# Fitting a minibinder to the surface loops of a hydrolase domain

The surface covered by the binder consisted mostly of loops, mixing histidines and charged side chains with exposed nonpolar ones. It belonged to a 3-keto-disaccharide hydrolase domain-containing protein from Planctomycetaceae. The binder was a helical minibinder of 79 residues with an aspartate-rich N-terminal tail.

Target sequence: MKTFLFSTAVLVCFSSLVQAEPQTKPILSDQFERSEKDEAKEQVGNGWTTNSKSRAMGDKQVDLQDGTLVVKISPRADHAVTVVHQLDFADCCVKFRFQIADKHQLGFNFSDPELKTVHAGHIAGVKVTTNRLAVEDHKYGNFEIERYNRKKAGADKKEIAKEVAPYNRAEKISITPDQWHEMVIVIEGDRITATVDGKQTISHQSPGFAHSTKRKIAFSVPKEAVIDDVTIWDVAKP

Starting binder sequence: DDDDDDDDDDDEFAMRRLLRELLEEGASQEEIVQELVQFAIKKGLSSEELKEVVQDQLQGYSTDKSKIQKALKEFEKKQ

Structure prediction before any mutation:
Amino acid sequence: MKTFLFSTAVLVCFSSLVQAEPQTKPILSDQFERSEKDEAKEQVGNGWTTNSKSRAMGDKQVDLQDGTLVVKISPRADHAVTVVHQLDFADCCVKFRFQIADKHQLGFNFSDPELKTVHAGHIAGVKVTTNRLAVEDHKYGNFEIERYNRKKAGADKKEIAKEVAPYNRAEKISITPDQWHEMVIVIEGDRITATVDGKQTISHQSPGFAHSTKRKIAFSVPKEAVIDDVTIWDVAKP
Amino acid sequence: DDDDDDDDDDDEFAMRRLLRELLEEGASQEEIVQELVQFAIKKGLSSEELKEVVQDQLQGYSTDKSKIQKALKEFEKKQ
């Protein structure tokens, strides 16, 4: 039966991609092995930008420390800290190491600023806490522009949650706070697979993930996180 | 540049945005406390949750926390 053998080969390919690094050259690689010239400033470098000027009154929220990226929200911030990089891909493999405190959240988002059918170009996101891993379709879910406008105009929160539920998936996980963990995120057509520490995995299929023009990625940090060893591959175009 | 606003529905960030607006308008510390309390009432937060948020959020803007606590206590008496 050719169909059964084909299905087995597909499963093996997914496992290899999640566990092994792609053979192509990364489109982004950063080990954060540098320091700011002025310790009072957010001199992240390597093409990274942040929202500290617009959302935290210019307070320093991102620090290069001991070969890592240390992120901590300012008391004056009115939005989670974002650490942003311009990129250009459709499918990808993203790998990074992180630490978070108990019940703190770290997000990783994909967007296209030229996409006008959503608020702020949002396409997709992955969120992790010490007990939860989630994959979200922002393009057809929470940030779809007509739904976003209804929400801002006071639409019932329970009705909105029902509408977006098919576009999101979450699983319970367990990771030790304040220790290093590894995230691997794979976008393959309309499927995102996210794996923590090579074991705790979620896979979600949703139409927004297939958006062909991811142009921006961002870490989103509501409280604090430490990030290291960021590597991103464009897996469709070696 | 399209930016990263409004992707959070967290009441804490909504309160932080209210605080920022009030500071930019030059609101007094008492006015800020009053508006944050009204927000907390609307959202159903407890007075203890409100005190914690107000103290944490204002530490970057004020060092005189005793005046904040006194104003919160007087407001609670008038409820």
């Amino acid at each position: 039966m050719k169909t059964f053998l084909f299905s087995t080969a597909v499963l093996v390919c997914f496992s290899s991609l999640v566990q092994a690094e792609p053979q192509t050259k990364p489109i982004l690689s950063d080990q954060f092995e540098r320091s700011e010239k002025d310790e009072a400033k957010e001199q992240v470098g390597n093409g990274w930008t942040t929202n500290s000027k617009s959302r935290a009154m210019g307070d320093k929220q991102v620090d290069l420390q001991d070969g890592t990226l240390v992120v901590k929200i300012s008391p004056r911030a009115d939005h989670a800290v974002t650490v942003v990089h311009q990129l250009d891909f459709a499918d990808c493999c993203v790998k990074f190491r992180f630490q978070i405190a108990d019940k703190h959240q770290l997000g990783f988002n994909f967007s296209d600023p030229e996409l006008k059918t959503v608020h702020a170009g949002h396409i997709a996101g992955v969120k992790v806490t010490t007990n939860r891993l989630a994959v979200e379709d922002h393009k057809y879910g929470n940030f779809e522009i007509e739904r976003y406008n209804r929400k801002k105009a006071g639409a019932d929160k329970k009705e909105i949650a029902k509408e977006v539920a098919p576009y999101n998936r979450a699983e319970k996980i367990s990771i030790t706070p304040d220790q290093w963990h590894e995230m691997v995120i794979v976008i393959e057509g309309d499927r995102i697979t996210a794996t923590v520490d090579g074991k705790q995995t979620i896979s979600h299929q949703s139409p927004g993930f297939a958006h062909s023009t991811k142009r921006k990625i961002a870490f989103s940090v509501p409280k604090e996180a430490v990030i290291d060893d960021v590597t991103i591959w464009d897996v469709a175009k070696p | 540049d399209d930016d990263d606003d409004d992707d959070d529905d967290d009441d804490e960030f909504a309160m932080r945005r209210l605080l920022r607006e009030l500071l930019e308008e030059g609101a007094s510390q008492e006015e800020i406390v009053q508006e944050l309390v009204q927000f907390a009432i609307k959202k159903g937060l407890s007075s203890e949750e409100l005190k914690e948020v107000v103290q944490d959020q204002l530490q970057g803007y004020s060092t005189d926390k005793s005046k904040i606590q006194k104003a919160l206590k007087e407001f609670e008496k008038k409820q």

All structures here were modeled, and every binding outcome was predicted from them rather than measured. Each design was built on, and compared with, the best one so far, called the current lead.

## Helix 3 and the acidic tail

Predicted engagement of the target intensified with D56F. On binder helix 3, Asp56 had only grazed target Pro75, whereas Phe56 lay against target Ile73, Ser74 and Pro75. An aromatic ring probably suited this largely nonpolar patch better than a carboxylate, which is costly to remove from water. Binder Arg20 also gained contacts, while Arg16 and Tyr61 lost some. This design became the current lead.

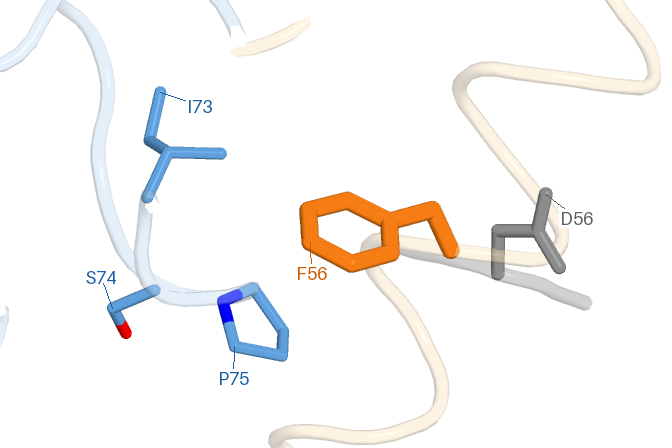
D56F beside target Ile73, Ser74 and Pro75, with the old side chain gray, the new one orange and target residues blue. These views use one predicted model apiece and draw its polar contacts as dashes; the description keeps to bonds found in a majority of the models.

With D9L/F56V in place, the binder was predicted to underperform the current lead. In the tail, Leu9 traded the salt bridge to target Lys151 for packing against target Tyr148, Lys151 and Lys152. The smaller Val56 kept target Pro75 but no longer reached Ile73 or Ser74. Either loss could have been responsible.

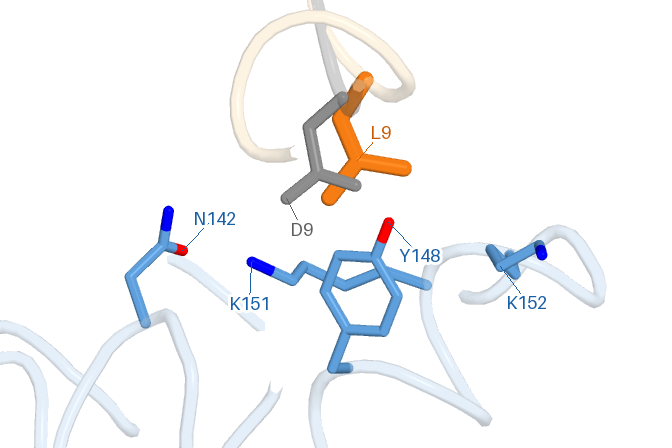
D9L near target Tyr148, Lys151 and Lys152.

Our model estimated that D5Y/F56H greatly diminished binding. Binder Asp5 had hydrogen-bonded to target His79 and His122, and Phe56 had covered the patch around target Ile73. The variant could not be placed reliably, leaving its contacts unknown. A bulkier tail residue or a more polar ring at 56 might have unsettled the fit.

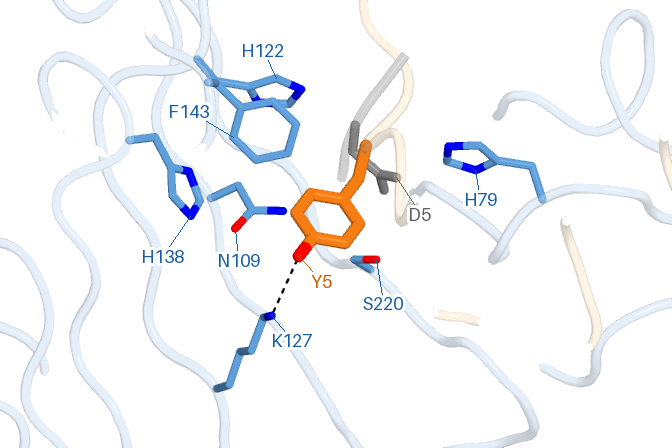
D5Y among target residues including His79, His122 and Phe143.

Modeled engagement by the D3E variant persisted essentially unchanged. Binder Asp3 had skimmed target Ser54 and Lys216, and the longer glutamate reached target Asn51, while binder Asp8 and Asp9 lost packing. These shifts may have offset one another, and the substitution was not kept.

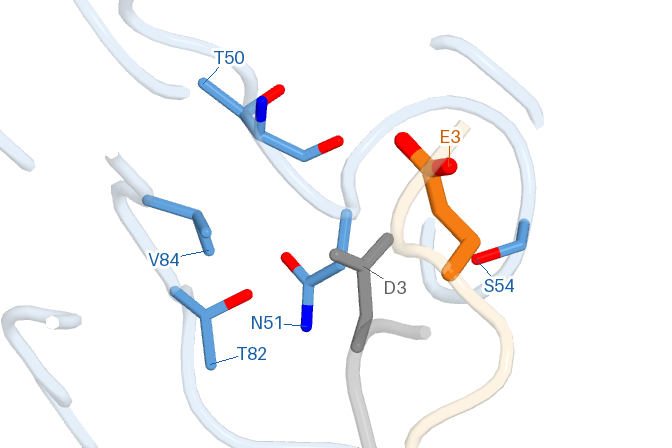
D3E near target Thr50, Asn51 and Ser54.

With D3T/D6I, the binder was expected to roughly match the current lead. Binder position 3 stayed peripheral. Ile6 settled against target His122, His138 and Phe143, where aspartate had made only glancing contact, but binder Asp9 lost its packing against target Lys151. The added nonpolar contact brought no evident net gain, so the lead stood.

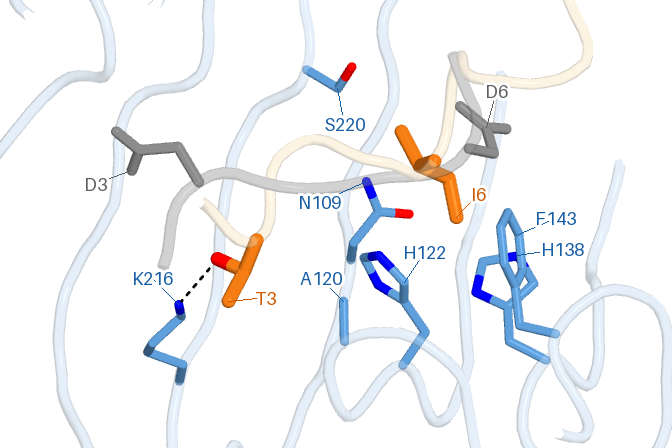
D3T/D6I with target Ala120, His122, His138 and Phe143.

The model estimated that E52Y/Y61Q diminished binding. Glu52 on binder helix 3 had formed a salt bridge with target Lys223, and Tyr61 in the following loop had rested on target Arg76. Neither replacement held a lasting contact. Binder Phe56 also slipped off target Ile73 and Ser74, so part of the cost may have been indirect.

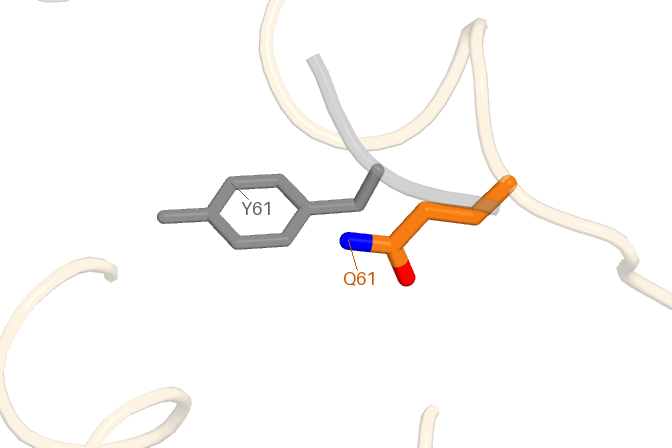
Y61Q, with the old binder laid onto the new pose and no target residue close enough to draw.

## The tail and helix 1

Computed engagement stayed about level with D3T/D7Y. Binder Asp7 had hydrogen-bonded to target His79 and the Ala80 backbone, whereas Tyr7, like Thr3, merely brushed the surface. New hydrogen bonds from binder Asp4 to target His79 and binder Asp5 to target His119 suggested that the tail could compensate by rearranging. Neither substitution was retained.

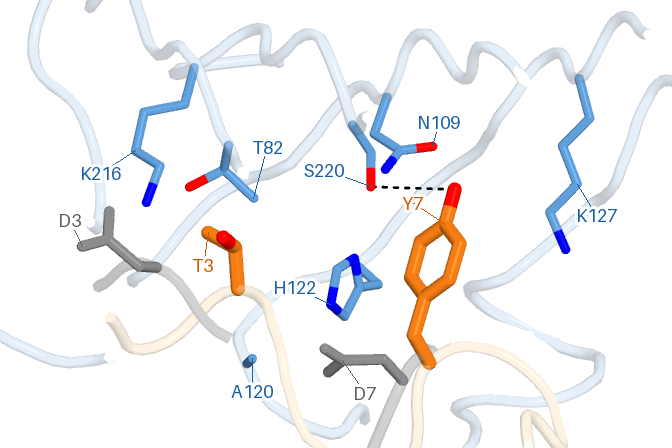
D3T/D7Y near target Ala120, His122, Lys216 and Ser220.

With D7E/E52A in place, the binder was predicted to be on a par with the current lead, which was kept. Binder Glu7 left target His79 for Phe143, and Ala52 gave up the salt bridge to target Lys223. Binder Asp8 paired with target Lys127 as Asp9 released target Lys151. The Glu52 bridge thus looked dispensable, hinting that its loss alone did not explain E52Y/Y61Q.

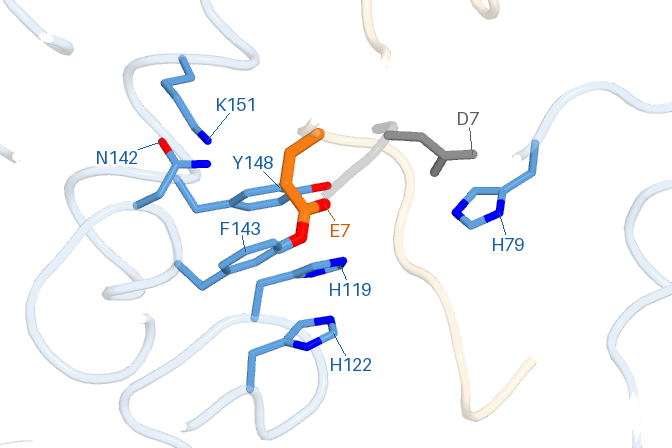
D7E among target residues including His79, Phe143 and Lys151.

Our model estimated that D9L/R17E weakened binding. Binder Leu9 again lost the bridge to target Lys151, this time lying against Pro222. On helix 1, Arg17 had hydrogen-bonded to the backbone of target Asp78, despite sitting near the positively charged target Arg55. Glu17 lost that bond and brought negative charge beside Asp78. Repulsion was a plausible cause, though D9L could have contributed.

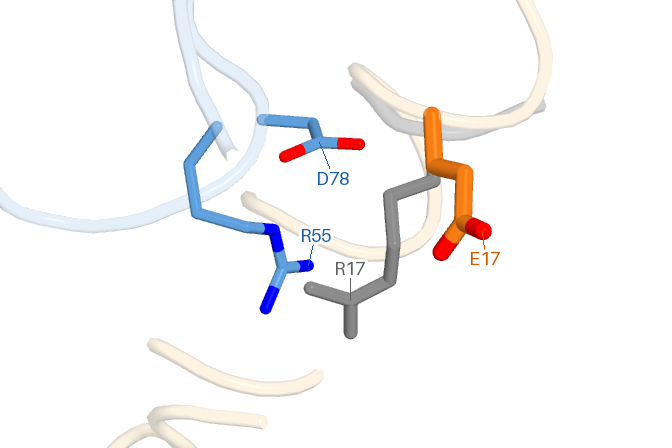
R17E beside target Arg55 and Asp78.

Predicted engagement by the D3A/D5N variant hardly changed, and the lead stayed. Binder Ala3 shed only faint contacts. Asn5 kept a backbone hydrogen bond to target His79 but lost the other contacts of Asp5, suggesting that neither position depended on its charge.

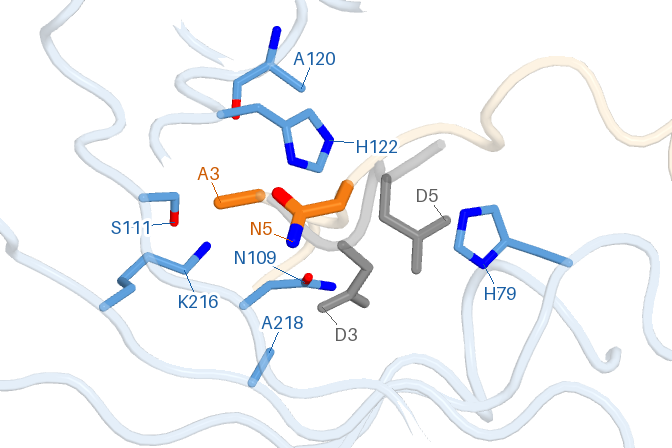
D3A/D5N near target His79, His122 and Lys216.

With D9Y/Q57M, the binder was predicted to outbind the current lead. Binder Tyr9 left target Lys151 to lie against Gln105 and Pro222, while binder Asp8 gained a salt bridge to target Lys127, and binder Asp3 and Asp4 gained contacts with target His79. On helix 3, binder Met57 only grazed target Pro75, as glutamine had. The contacts pointed to the tyrosine ring reseating the tail, but neither substitution was tested alone. Both were carried forward.

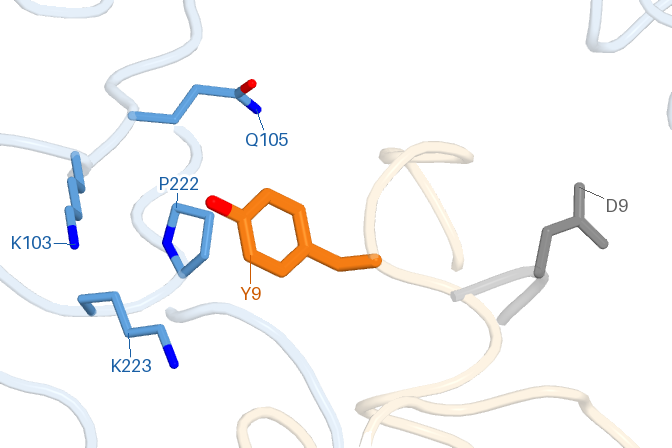
D9Y near target Gln105 and Pro222, with the old binder laid onto the new pose.

## The aromatic contacts and the periphery

The model estimated that K78R did not appreciably change binding. Neither side chain held contact with the target from this position on binder helix 4, and the charge was conserved. The tail shifted and binder Glu52 lost its salt bridge, without evident consequence. The substitution was dropped.

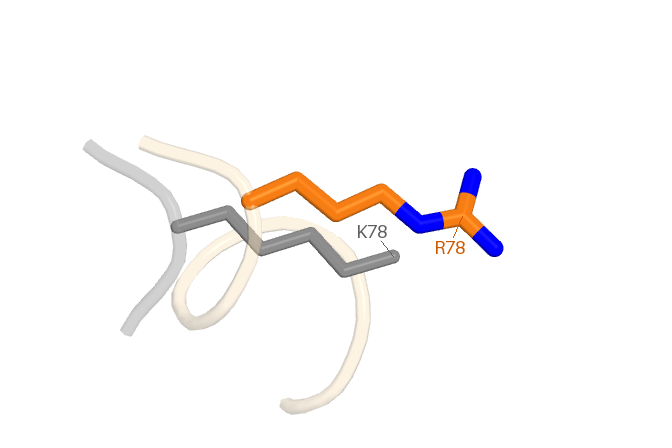
K78R, with no target residue close enough to draw.

Modeled engagement waned sharply with Y9F/F56L. Lacking the hydroxyl, binder Phe9 moved from target Gln105 and Pro222 to Tyr148, Lys151 and Lys152. Binder Leu56, like valine earlier, reached only target Pro75. Salt bridges from binder Asp8, Asp11 and Glu12 also disappeared. A displaced tail and poorer coverage at 56 may both have mattered.

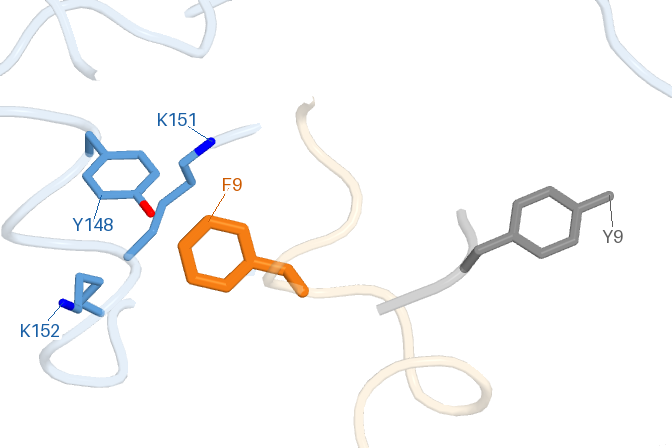
Y9F near target Tyr148, Lys151 and Lys152, with the old binder laid onto the new pose.

With D2A/E24S in place, the binder was expected to perform much like the current lead, which remained. Binder position 2 just skimmed target Arg55 and His119 before and after. On helix 1, the short Ser24 lost the contact that Glu24 had made with target Met57, apparently a minor one.

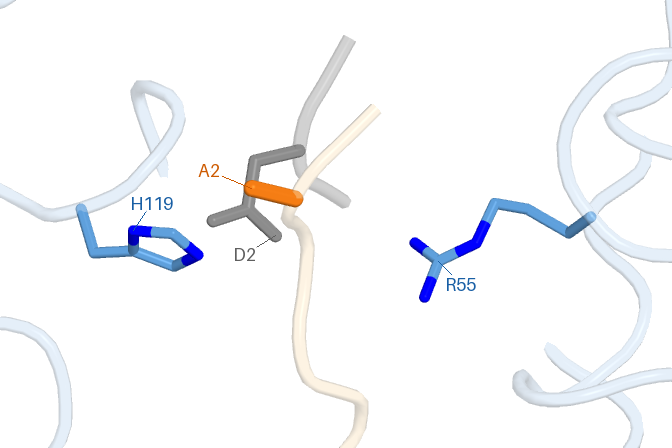
D2A beside target Arg55 and His119.

Our model estimated that D8E/F13L diminished binding severely. Phe13 on binder helix 1 had nestled among target Ile73, Asp78, His79, Ala80 and Pro222, and leucine retained only His79. Binder Glu8, although still acidic, lost the salt bridge to target Lys127. Leucine probably underfilled the site that the ring had occupied, but its effect could not be separated from that of D8E.

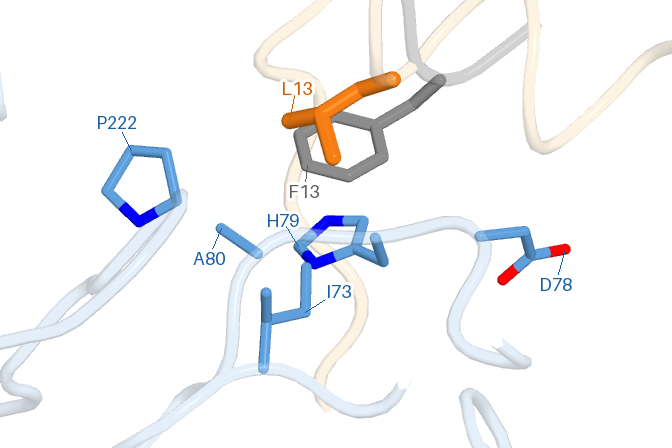
F13L among target Ile73, Asp78, His79, Ala80 and Pro222.

Predicted engagement intensified with L45F/K70A, and both substitutions were kept. Neither binder position 45, in a loop, nor 70, on helix 4, held contact with the target before or after. Elsewhere, binder Arg16 and Glu52 lost interactions. The contacts did not explain this gain.

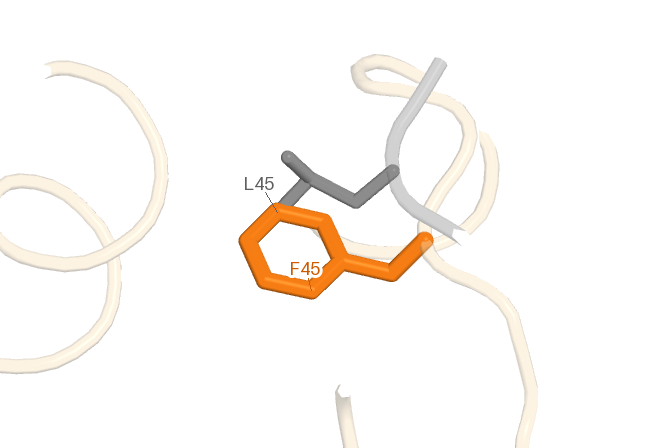
L45F, with no target residue close enough to draw.

## The interface as a whole

The best design combined D9Y/L45F/D56F/Q57M/K70A. It was predicted to bind far better than the starting binder, and its interface was modeled with confidence.

Final binder sequence: DDDDDDDDYDDEFAMRRLLRELLEEGASQEEIVQELVQFAIKKGFSSEELKEVVQFMLQGYSTDKSKIQAALKEFEKKQ

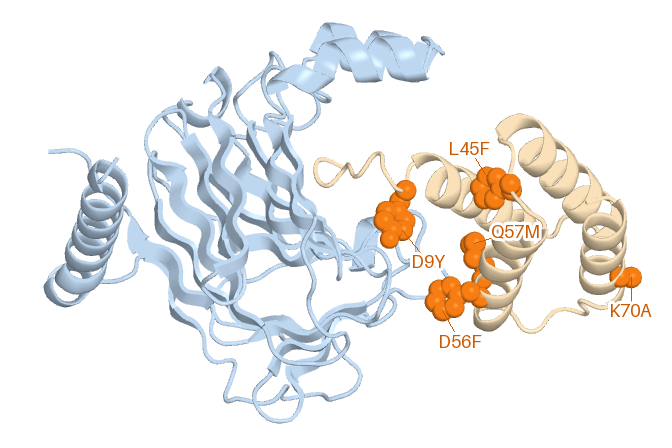
The whole final complex, with the target pale blue, the binder pale orange and side chains that differ from the start as orange spheres.

The predictions favored aromatic side chains against the target's loops: binder Phe13 between target Ile73, His79 and Pro222, binder Phe56 across target Ile73 to Pro75, and binder Tyr9 against target Gln105 and Pro222. Around them, the favored design placed Arg17 and Arg20 at target Asp78, tail aspartates 6 to 8 at target Lys127, and binder Asp11 and Glu12 at target Lys157 and Lys223, respectively.

Binder positions 2, 3, 6, 7, 24 and 78 tolerated the substitutions tried. The predictions argued against smaller or more polar residues at 56, leucine at 13, leucine or phenylalanine at 9, and an acid at 17. D5Y, D8E and E52Y/Y61Q also appeared in poorer designs. All these warnings came from paired substitutions, so they applied most firmly to the combinations tried.